# A nanobody interface with UPF0102 protein A2039_00135

The starting design is a 119-residue nanobody (VHH) that sets all three CDR loops against a helix, a strand and the adjoining loops of its target, UPF0102 protein A2039_00135 from the Cyanobacteriota/Melainabacteria group. All structures and binding outcomes here are computed predictions, not measurements.

Target sequence: MKQQNFLKGKAGENLAINFLEKQGFKIIEKNWRFSRMGELDIIAKDKNTLVFIEVKARSSNFFGNPLESVDEKKFNKIQKLAEIYLTKNPNIDFKDIRFDLIGILLKEKPEITYFKGVY

Starting nanobody: QLQLQESGPGLVKPSETLSLTCTVSGGSISSGIYFWGWIRQPPGKGLEWIGHIILGRNTNYEPSLENRVTISVDTSKNQFSLKLSSVTAADTAVYYCARRFSDGPYDHRGQGTLVTVSS

The predicted pose of the binder on its target:
């Protein structure tokens, strides 16, 4: 369990980035932090859409649907972090914004599930 | 409680500019990362997206309307506006202003205002 949580942290993010790049996304930021409020896992562009992507890695199917782990408190924090990021980066160009979730089941052959527009 | 209200002339002559204003109350147009948009419903037809603005600067317009549409924000009045130039009878519709978060559905919408394009 603790070894899998360690793998979940680093390996999950690397898998998500590779997946997104194969989808044609341009990665802009990784693990962007603001003070002690938290972090945004991945910030990327999908053509003219700026996408904030959360990565949820798990070691078992029994932990349920990755969408079930996104609660109102977590979403409000992600939304506020995204607003701060945009305020600090006024020159970033986009026509649309989206919040996505990548779920990763960490096993010998990892399984990736991508959920577009989860908020 | 957030409310949106359309205002502007209900009759516009062909070739002139349709100009509408959406007044936002119960919340700030400059707070958060919301899309402030315009949609319309021509008589006997479905809803048509016109465009939106976010952060008072980033716009996205329906491609077929792009060269005739301008959406802008007046933060001092907590309003955003639509200008549609060179109108024809095909632009007769009920016009709605609306708000959405991310690529989700519009969560607040005005009552709508009929604009008729006629000589």
């Amino acid at each position: 369990m603790k070894q899998q949580n360690f793998l979940k942290g680093k390996a999950g993010e690397n898998l998500a980035i590779n997946f997104l790049e194969k989808q044609g996304f341009k990665i802009i930021e990784k693990n962007w932090r603001f003070s002690r409020m938290g972090e945004l896992d991945i910030i990327a562009k999908d053509k003219n859409t700026l996408v904030f992507i959360e990565v949820k890695a798990r070691s078992s199917n029994f932990f349920g649907n990755p969408l079930e782990s996104v609660d109102e408190k977590k979403f409000n924090k992600i939304q506020k972090l995204a607003e701060i990021y945009l305020t600090k980066n006024p020159n970033i160009d986009f026509k649309d914004i989206r919040f996505d979730l990548i779920g990763i089941l960490l096993k010998e052959k990892p399984e990736i599930t991508y959920f577009k527009g989860v908020y | 409680q957030l409310q949106l209200q359309e205002s502007g002339p209900g009759l516009v002559k062909p070739s002139e500019t349709l100009s509408l204003t959406c007044t936002v109350s119960g919340g700030s147009i400059s707070s958060g990362i919301y899309f402030w948009g315009w949609i319309r419903q021509p008589p006997g037809k479905g809803l048509e997206w016109i465009g939106h603005i976010i952060l008072g600067r980033n716009t996205n317009y329906e491609p077929s309307l792009e060269n005739r549409v301008t959406i802008s924000v007046d933060t001092s009045k907590n309003q955003f506006s639509l200008k549609l130039s060179s109108v024809t009878a095909a632009d007769t519709a009920v016009y709605y202003c609306a708000r959405r978060f991310s690529d989700g559905p519009y969560d607040h919408r005005g009552q709508g205002t009929l604009v008729t394009v006629s000589s």

Numbering is sequential along each chain and follows no antibody scheme. Residues belong to the nanobody unless marked as the target's.

In CDR1, the Gly32 backbone hydrogen-bonds to target Glu83, Ile33 rests on target Gln79 and Glu83, and Phe35 covers target Asp96 and Ile97. CDR2 meets the target between its Leu86 and Ile97. In CDR3, Arg100 pairs with target Asp96, Asp103 touches target Arg98, and Phe101 lies against target Phe75, Gln79, Phe99 and Tyr119. Each mutant is made from and compared with the current lead, initially this design.

## CDR2 beside target Phe94 and Ile97

Ile54→Leu reduces predicted binding. Isoleucine lies against target Ile97, whereas the mutant cannot be placed reliably. The two side chains match in size, so the position of the branch may matter.

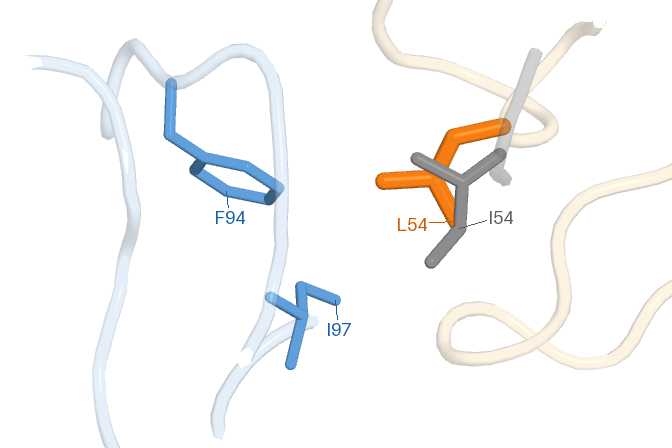
Ile54→Leu near target Phe94 and Ile97, with the old side chain gray, the new one orange and target residues blue, as in all close-ups. In every panel, a dashed line is a polar contact in that particular model; only those that persist from model to model count as bonds in the text.

With Asn58→His, predicted affinity rises, and the mutant becomes the current lead. Both residues contact target Phe94 and hydrogen-bond to its backbone, so the benefit may come from adjustments elsewhere. Ile54 shifts from target Ile97 to target Phe94, Arg57 bonds to the backbone of target Leu86, and Asp103 gains a backbone-to-backbone bond with target Ile97. His52 loses its bond to the backbone of target Lys95.

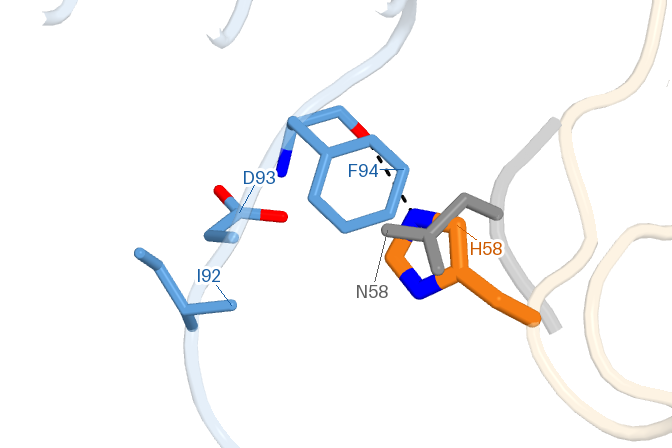
Asn58→His beside target Ile92, Asp93 and Phe94.

## CDR3 along the target strand

Ser102→Gln leaves predicted binding essentially unchanged, and serine stays. Serine hydrogen-bonds to the backbone of target Ile97. The longer glutamine bonds instead to the backbones of target Phe99 and Tyr119 and touches target Arg98, Phe99 and Gly117, while Asp103 gains a salt bridge to target Arg98. The cost of ordering a flexible side chain may offset these additions.

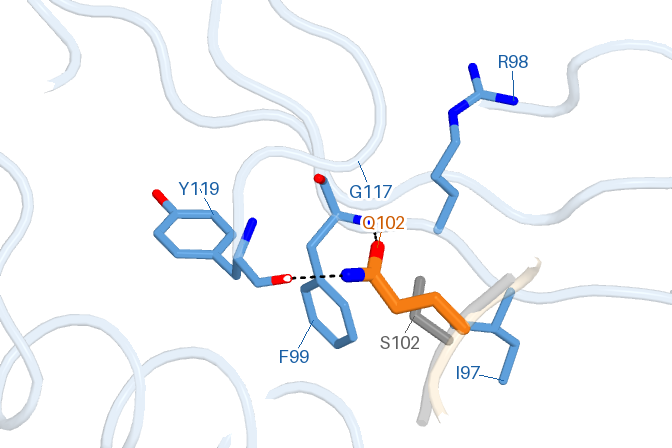
Ser102→Gln with target Ile97, Arg98, Phe99, Gly117 and Tyr119.

Ser102→Tyr makes predicted binding much weaker. No dependable pose emerges, and the ring is probably too bulky for a site where serine approaches the target backbone closely.

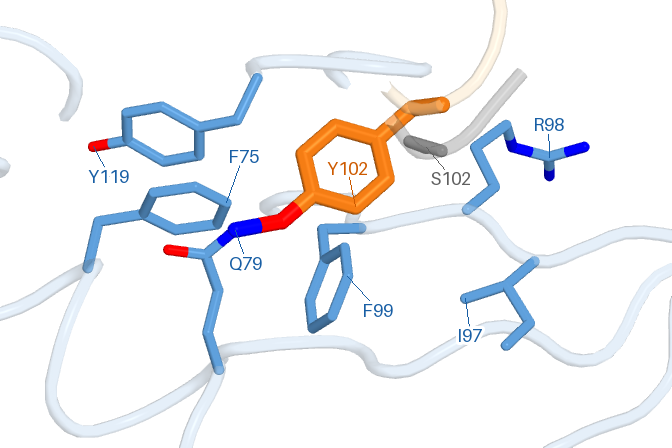
Ser102→Tyr with target Phe75, Gln79, Ile97, Arg98, Phe99 and Tyr119.

After Arg100→Asn, predicted affinity falls sharply. Arginine forms a salt bridge with target Asp96, which a short, neutral amide cannot reproduce. That loss is the likely cause, although the mutant's placement is uncertain.

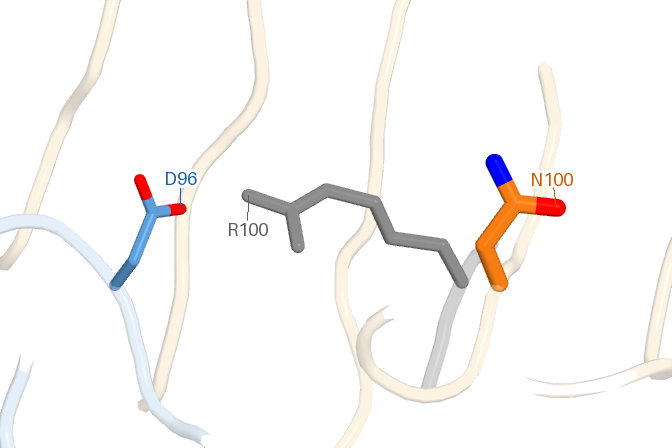
Arg100→Asn opposite target Asp96.

## The target helix and the loop that follows

The Asn60→Gln mutant is far inferior by the score. In CDR2, asparagine sits against target Lys95 and hydrogen-bonds to its backbone. An extra methylene may put the amide out of register, but there is no trustworthy pose to confirm this.

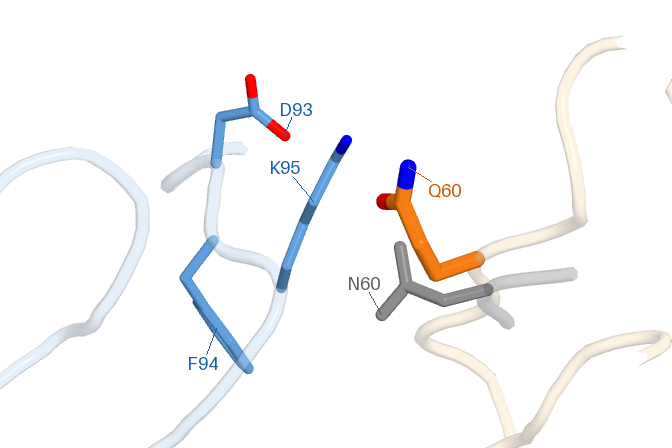
Asn60→Gln beside target Asp93, Phe94 and Lys95.

Gly32→Arg greatly reduces predicted binding. Glycine brings the CDR1 backbone within bonding distance of target Glu83, and the arginine mutant finds no well-defined position. Crowding or backbone strain may outweigh any attraction to the glutamate.

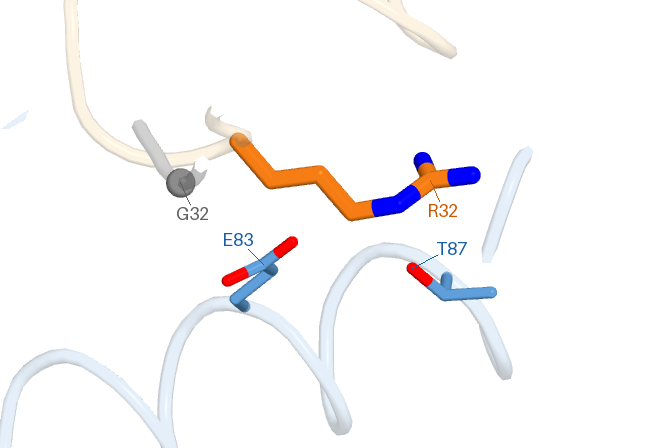
Gly32→Arg, laid onto the earlier design's pose, near target Glu83 and Thr87.

With Phe101→Ser, predicted binding is much weaker. The CDR3 ring nestles among target Phe75, Gln79, Phe99 and Tyr119, and the complex is poorly defined without it. A small polar side chain presumably leaves this largely aromatic patch uncovered.

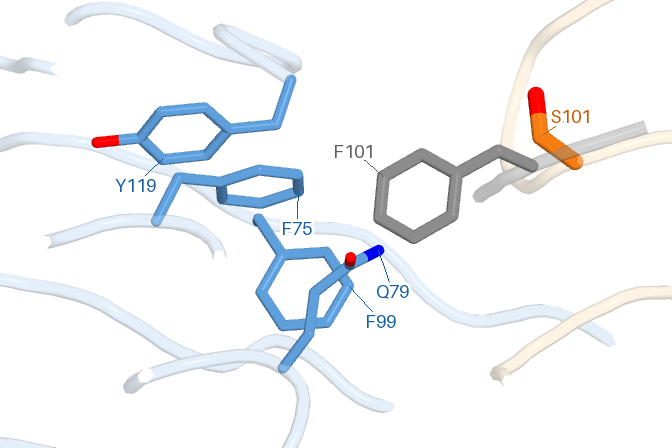
Phe101→Ser among target Phe75, Gln79, Phe99 and Tyr119.

Arg57→Leu has little effect on predicted affinity and is not retained. Arginine bonds to the backbone of target Leu86 and leans on target Pro90, while leucine only grazes target Leu86 and Thr87. His58 also loses its hydrogen bond. New CDR2 packing, of Leu55 on target Glu83 and His58 on target Pro90, may compensate.

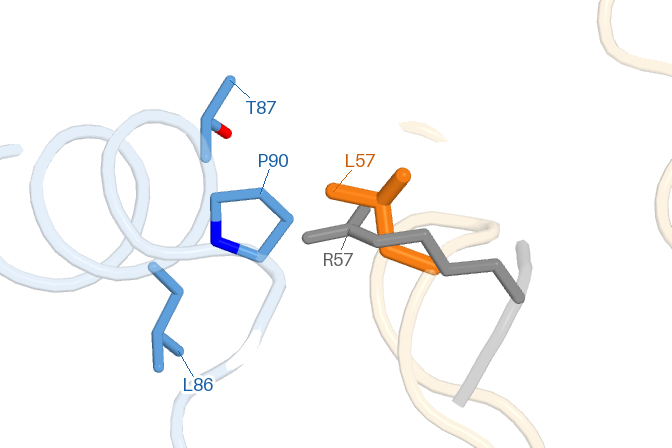
Arg57→Leu near target Leu86, Thr87 and Pro90.

Asn60→Trp is about level with the current lead by the score, so asparagine remains. The indole gives up the bond to the backbone of target Lys95 but spreads over target Asn48, Phe94 and Lys95. Trp49 and His52 also engage that lysine, suggesting that the new contacts replace what is lost.

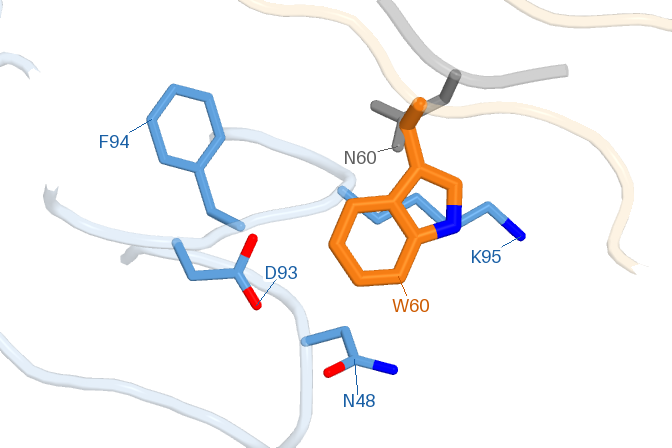
Asn60→Trp with target Asn48, Asp93, Phe94 and Lys95.

For His58→Trp, predicted binding is effectively unchanged, and histidine is kept. The larger ring contacts target Leu86, Pro90, Ile92 and Phe94, and its hydrogen bond goes to the backbone of target Ile92 instead of target Phe94. Arg57 and Asp103 lose their bonds to the target backbone, which may cancel the wider coverage.

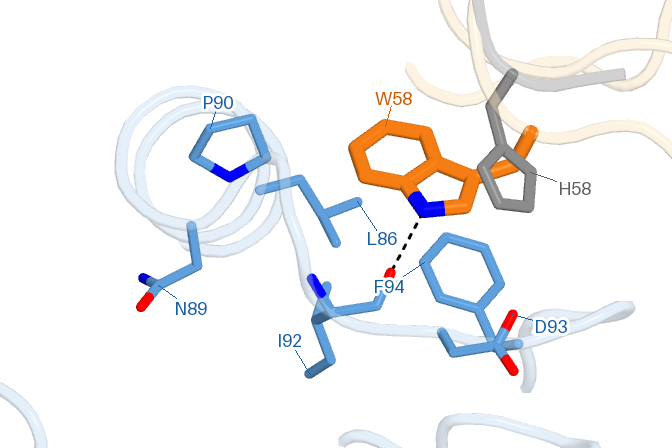
His58→Trp with target Leu86, Asn89, Pro90, Ile92, Asp93 and Phe94.

Gly32→His lowers predicted affinity. The backbone hydrogen bond to target Glu83 gives way to a glancing contact. Together with the arginine mutant, this suggests that large side chains suit the position poorly.

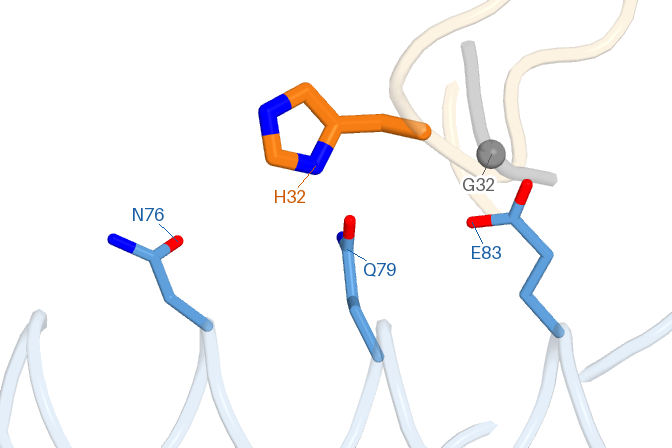
Gly32→His near target Asn76, Gln79 and Glu83.

## The target's C terminus and helix–strand surface

Gly104→Arg improves predicted binding and is carried forward. Glycine has no consistent contact with the target, whereas arginine reaches from CDR3 to target Tyr119, lying against it and hydrogen-bonding to its backbone. The long side chain appears to extend the interface without costing existing contacts.

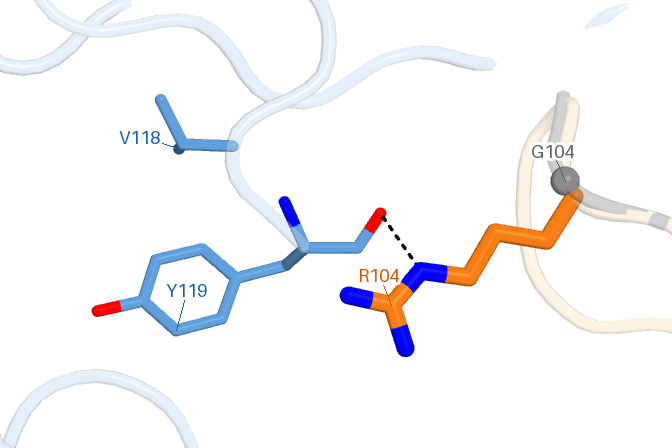
Gly104→Arg beside target Val118 and Tyr119.

With Ile33→Leu, predicted binding is stronger, and the edit joins the current lead. Isoleucine at this stage touches target Glu83 and Phe99; leucine keeps both and adds target Ala82 and Ile97. Branching farther from the backbone may fit the nonpolar surface between helix and strand more closely. The gain comes although Gly32 loses its bond to target Glu83 and Phe101 its contact with target Tyr119.

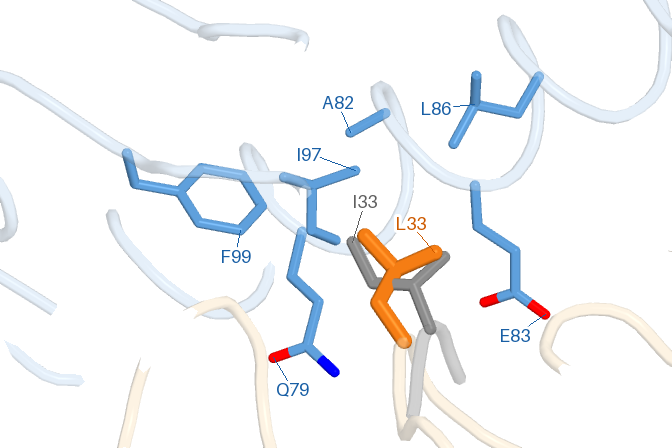
Ile33→Leu among target Gln79, Ala82, Glu83, Leu86, Ile97 and Phe99.

## CDR2 around target Phe94 and Lys95

The His52→Tyr mutant is inferior by the score. Histidine only brushes target Lys95, while tyrosine presses against it and bonds to its backbone. Phe101 and Asp103 also gain contacts, but Leu33 parts from target Ile97. That loss may contribute, though the contacts do not clearly explain the result.

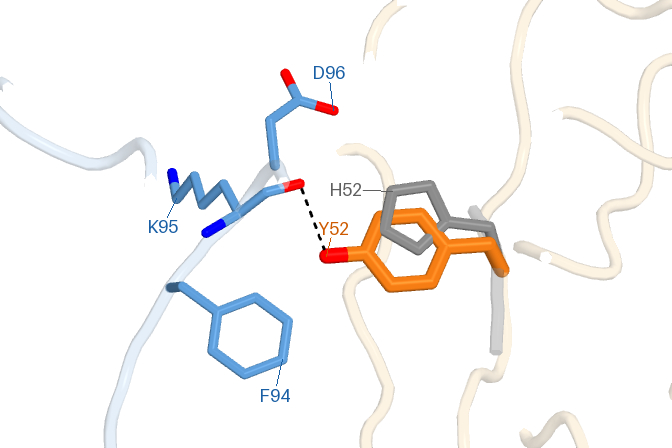
His52→Tyr beside target Phe94, Lys95 and Asp96.

His58→Asn restores the starting residue, and predicted affinity falls steeply. Packing and hydrogen bonding to target Phe94 persist at this position, and Gly32 and His52 recover their original bonds. However, Ile54 returns from target Phe94 to target Ile97, Leu33 loses target Ile97, and Arg57 loses its bond to target Leu86. Histidine again seems to act through the seating of the surrounding loops.

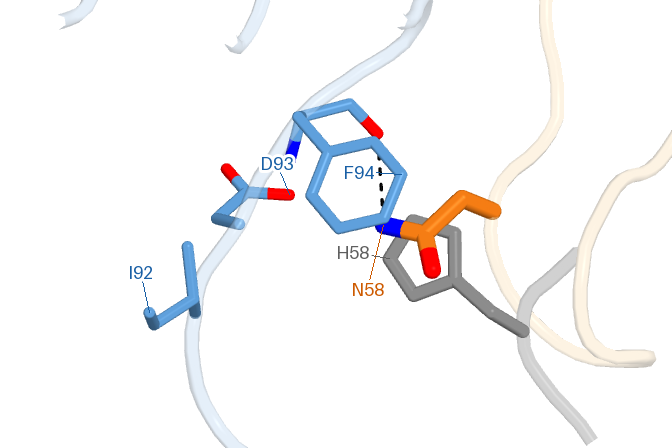
His58→Asn beside target Ile92, Asp93 and Phe94.

Asn60→Tyr leaves predicted binding about the same and is not adopted. Asparagine now bonds to the backbone of target Phe94 and touches target Lys95. Tyrosine covers both and bonds to target Asn48 instead, while Trp49 and His52 engage target Lys95. As with tryptophan, the exchange appears even.

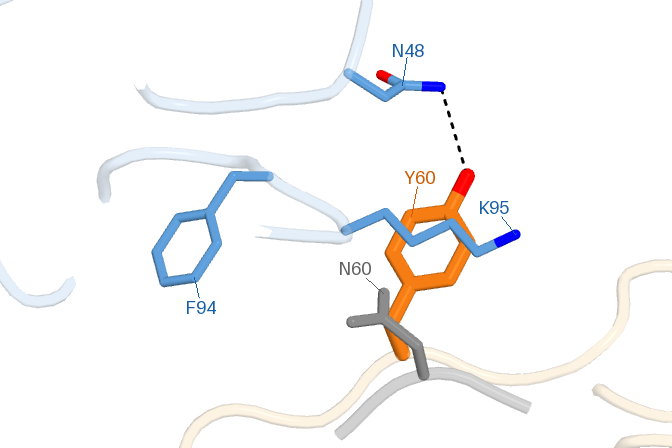
Asn60→Tyr with target Asn48, Phe94 and Lys95.

## The interface as a whole

The best design overall carries Ile33→Leu/Asn58→His/Gly104→Arg. Its predicted binding is far stronger than that of the starting nanobody, and its interface is modelled with confidence.

Final nanobody: QLQLQESGPGLVKPSETLSLTCTVSGGSISSGLYFWGWIRQPPGKGLEWIGHIILGRHTNYEPSLENRVTISVDTSKNQFSLKLSSVTAADTAVYYCARRFSDRPYDHRGQGTLVTVSS

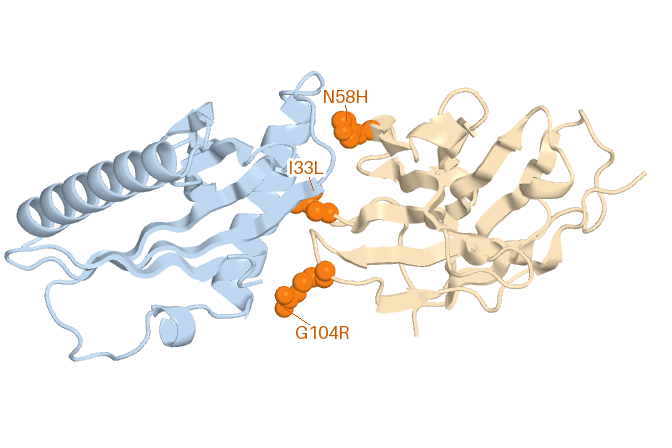
The final complex, with the target pale blue, the nanobody pale orange and the side chains that differ from the start as orange spheres.

The predictions favor a binder that covers the target's helix–strand surface with nonpolar side chains: leucine at 33 against target Ala82, Ile97 and Phe99, and a ring at 101 against target Phe75 and Phe99. Beside target Phe94, they prefer isoleucine to leucine at 54 and histidine to asparagine at 58, where tryptophan does about as well as histidine. Phe35 and Leu55 add packing, although no edit tests them.

The favored polar contacts are a salt bridge from Arg100 to target Asp96 and hydrogen bonds to the target backbone, from Ser102 and Asp103 to target Ile97 and from Arg104 to target Gly117 and Tyr119. Leucine at 57, tryptophan or tyrosine at 60 and glutamine at 102 are tolerated without predicted gain, so extra contacts alone are a poor guide. The predictions argue against large side chains at 32, tyrosine at 52 or 102, glutamine at 60, and removing either the charge at 100 or the ring at 101.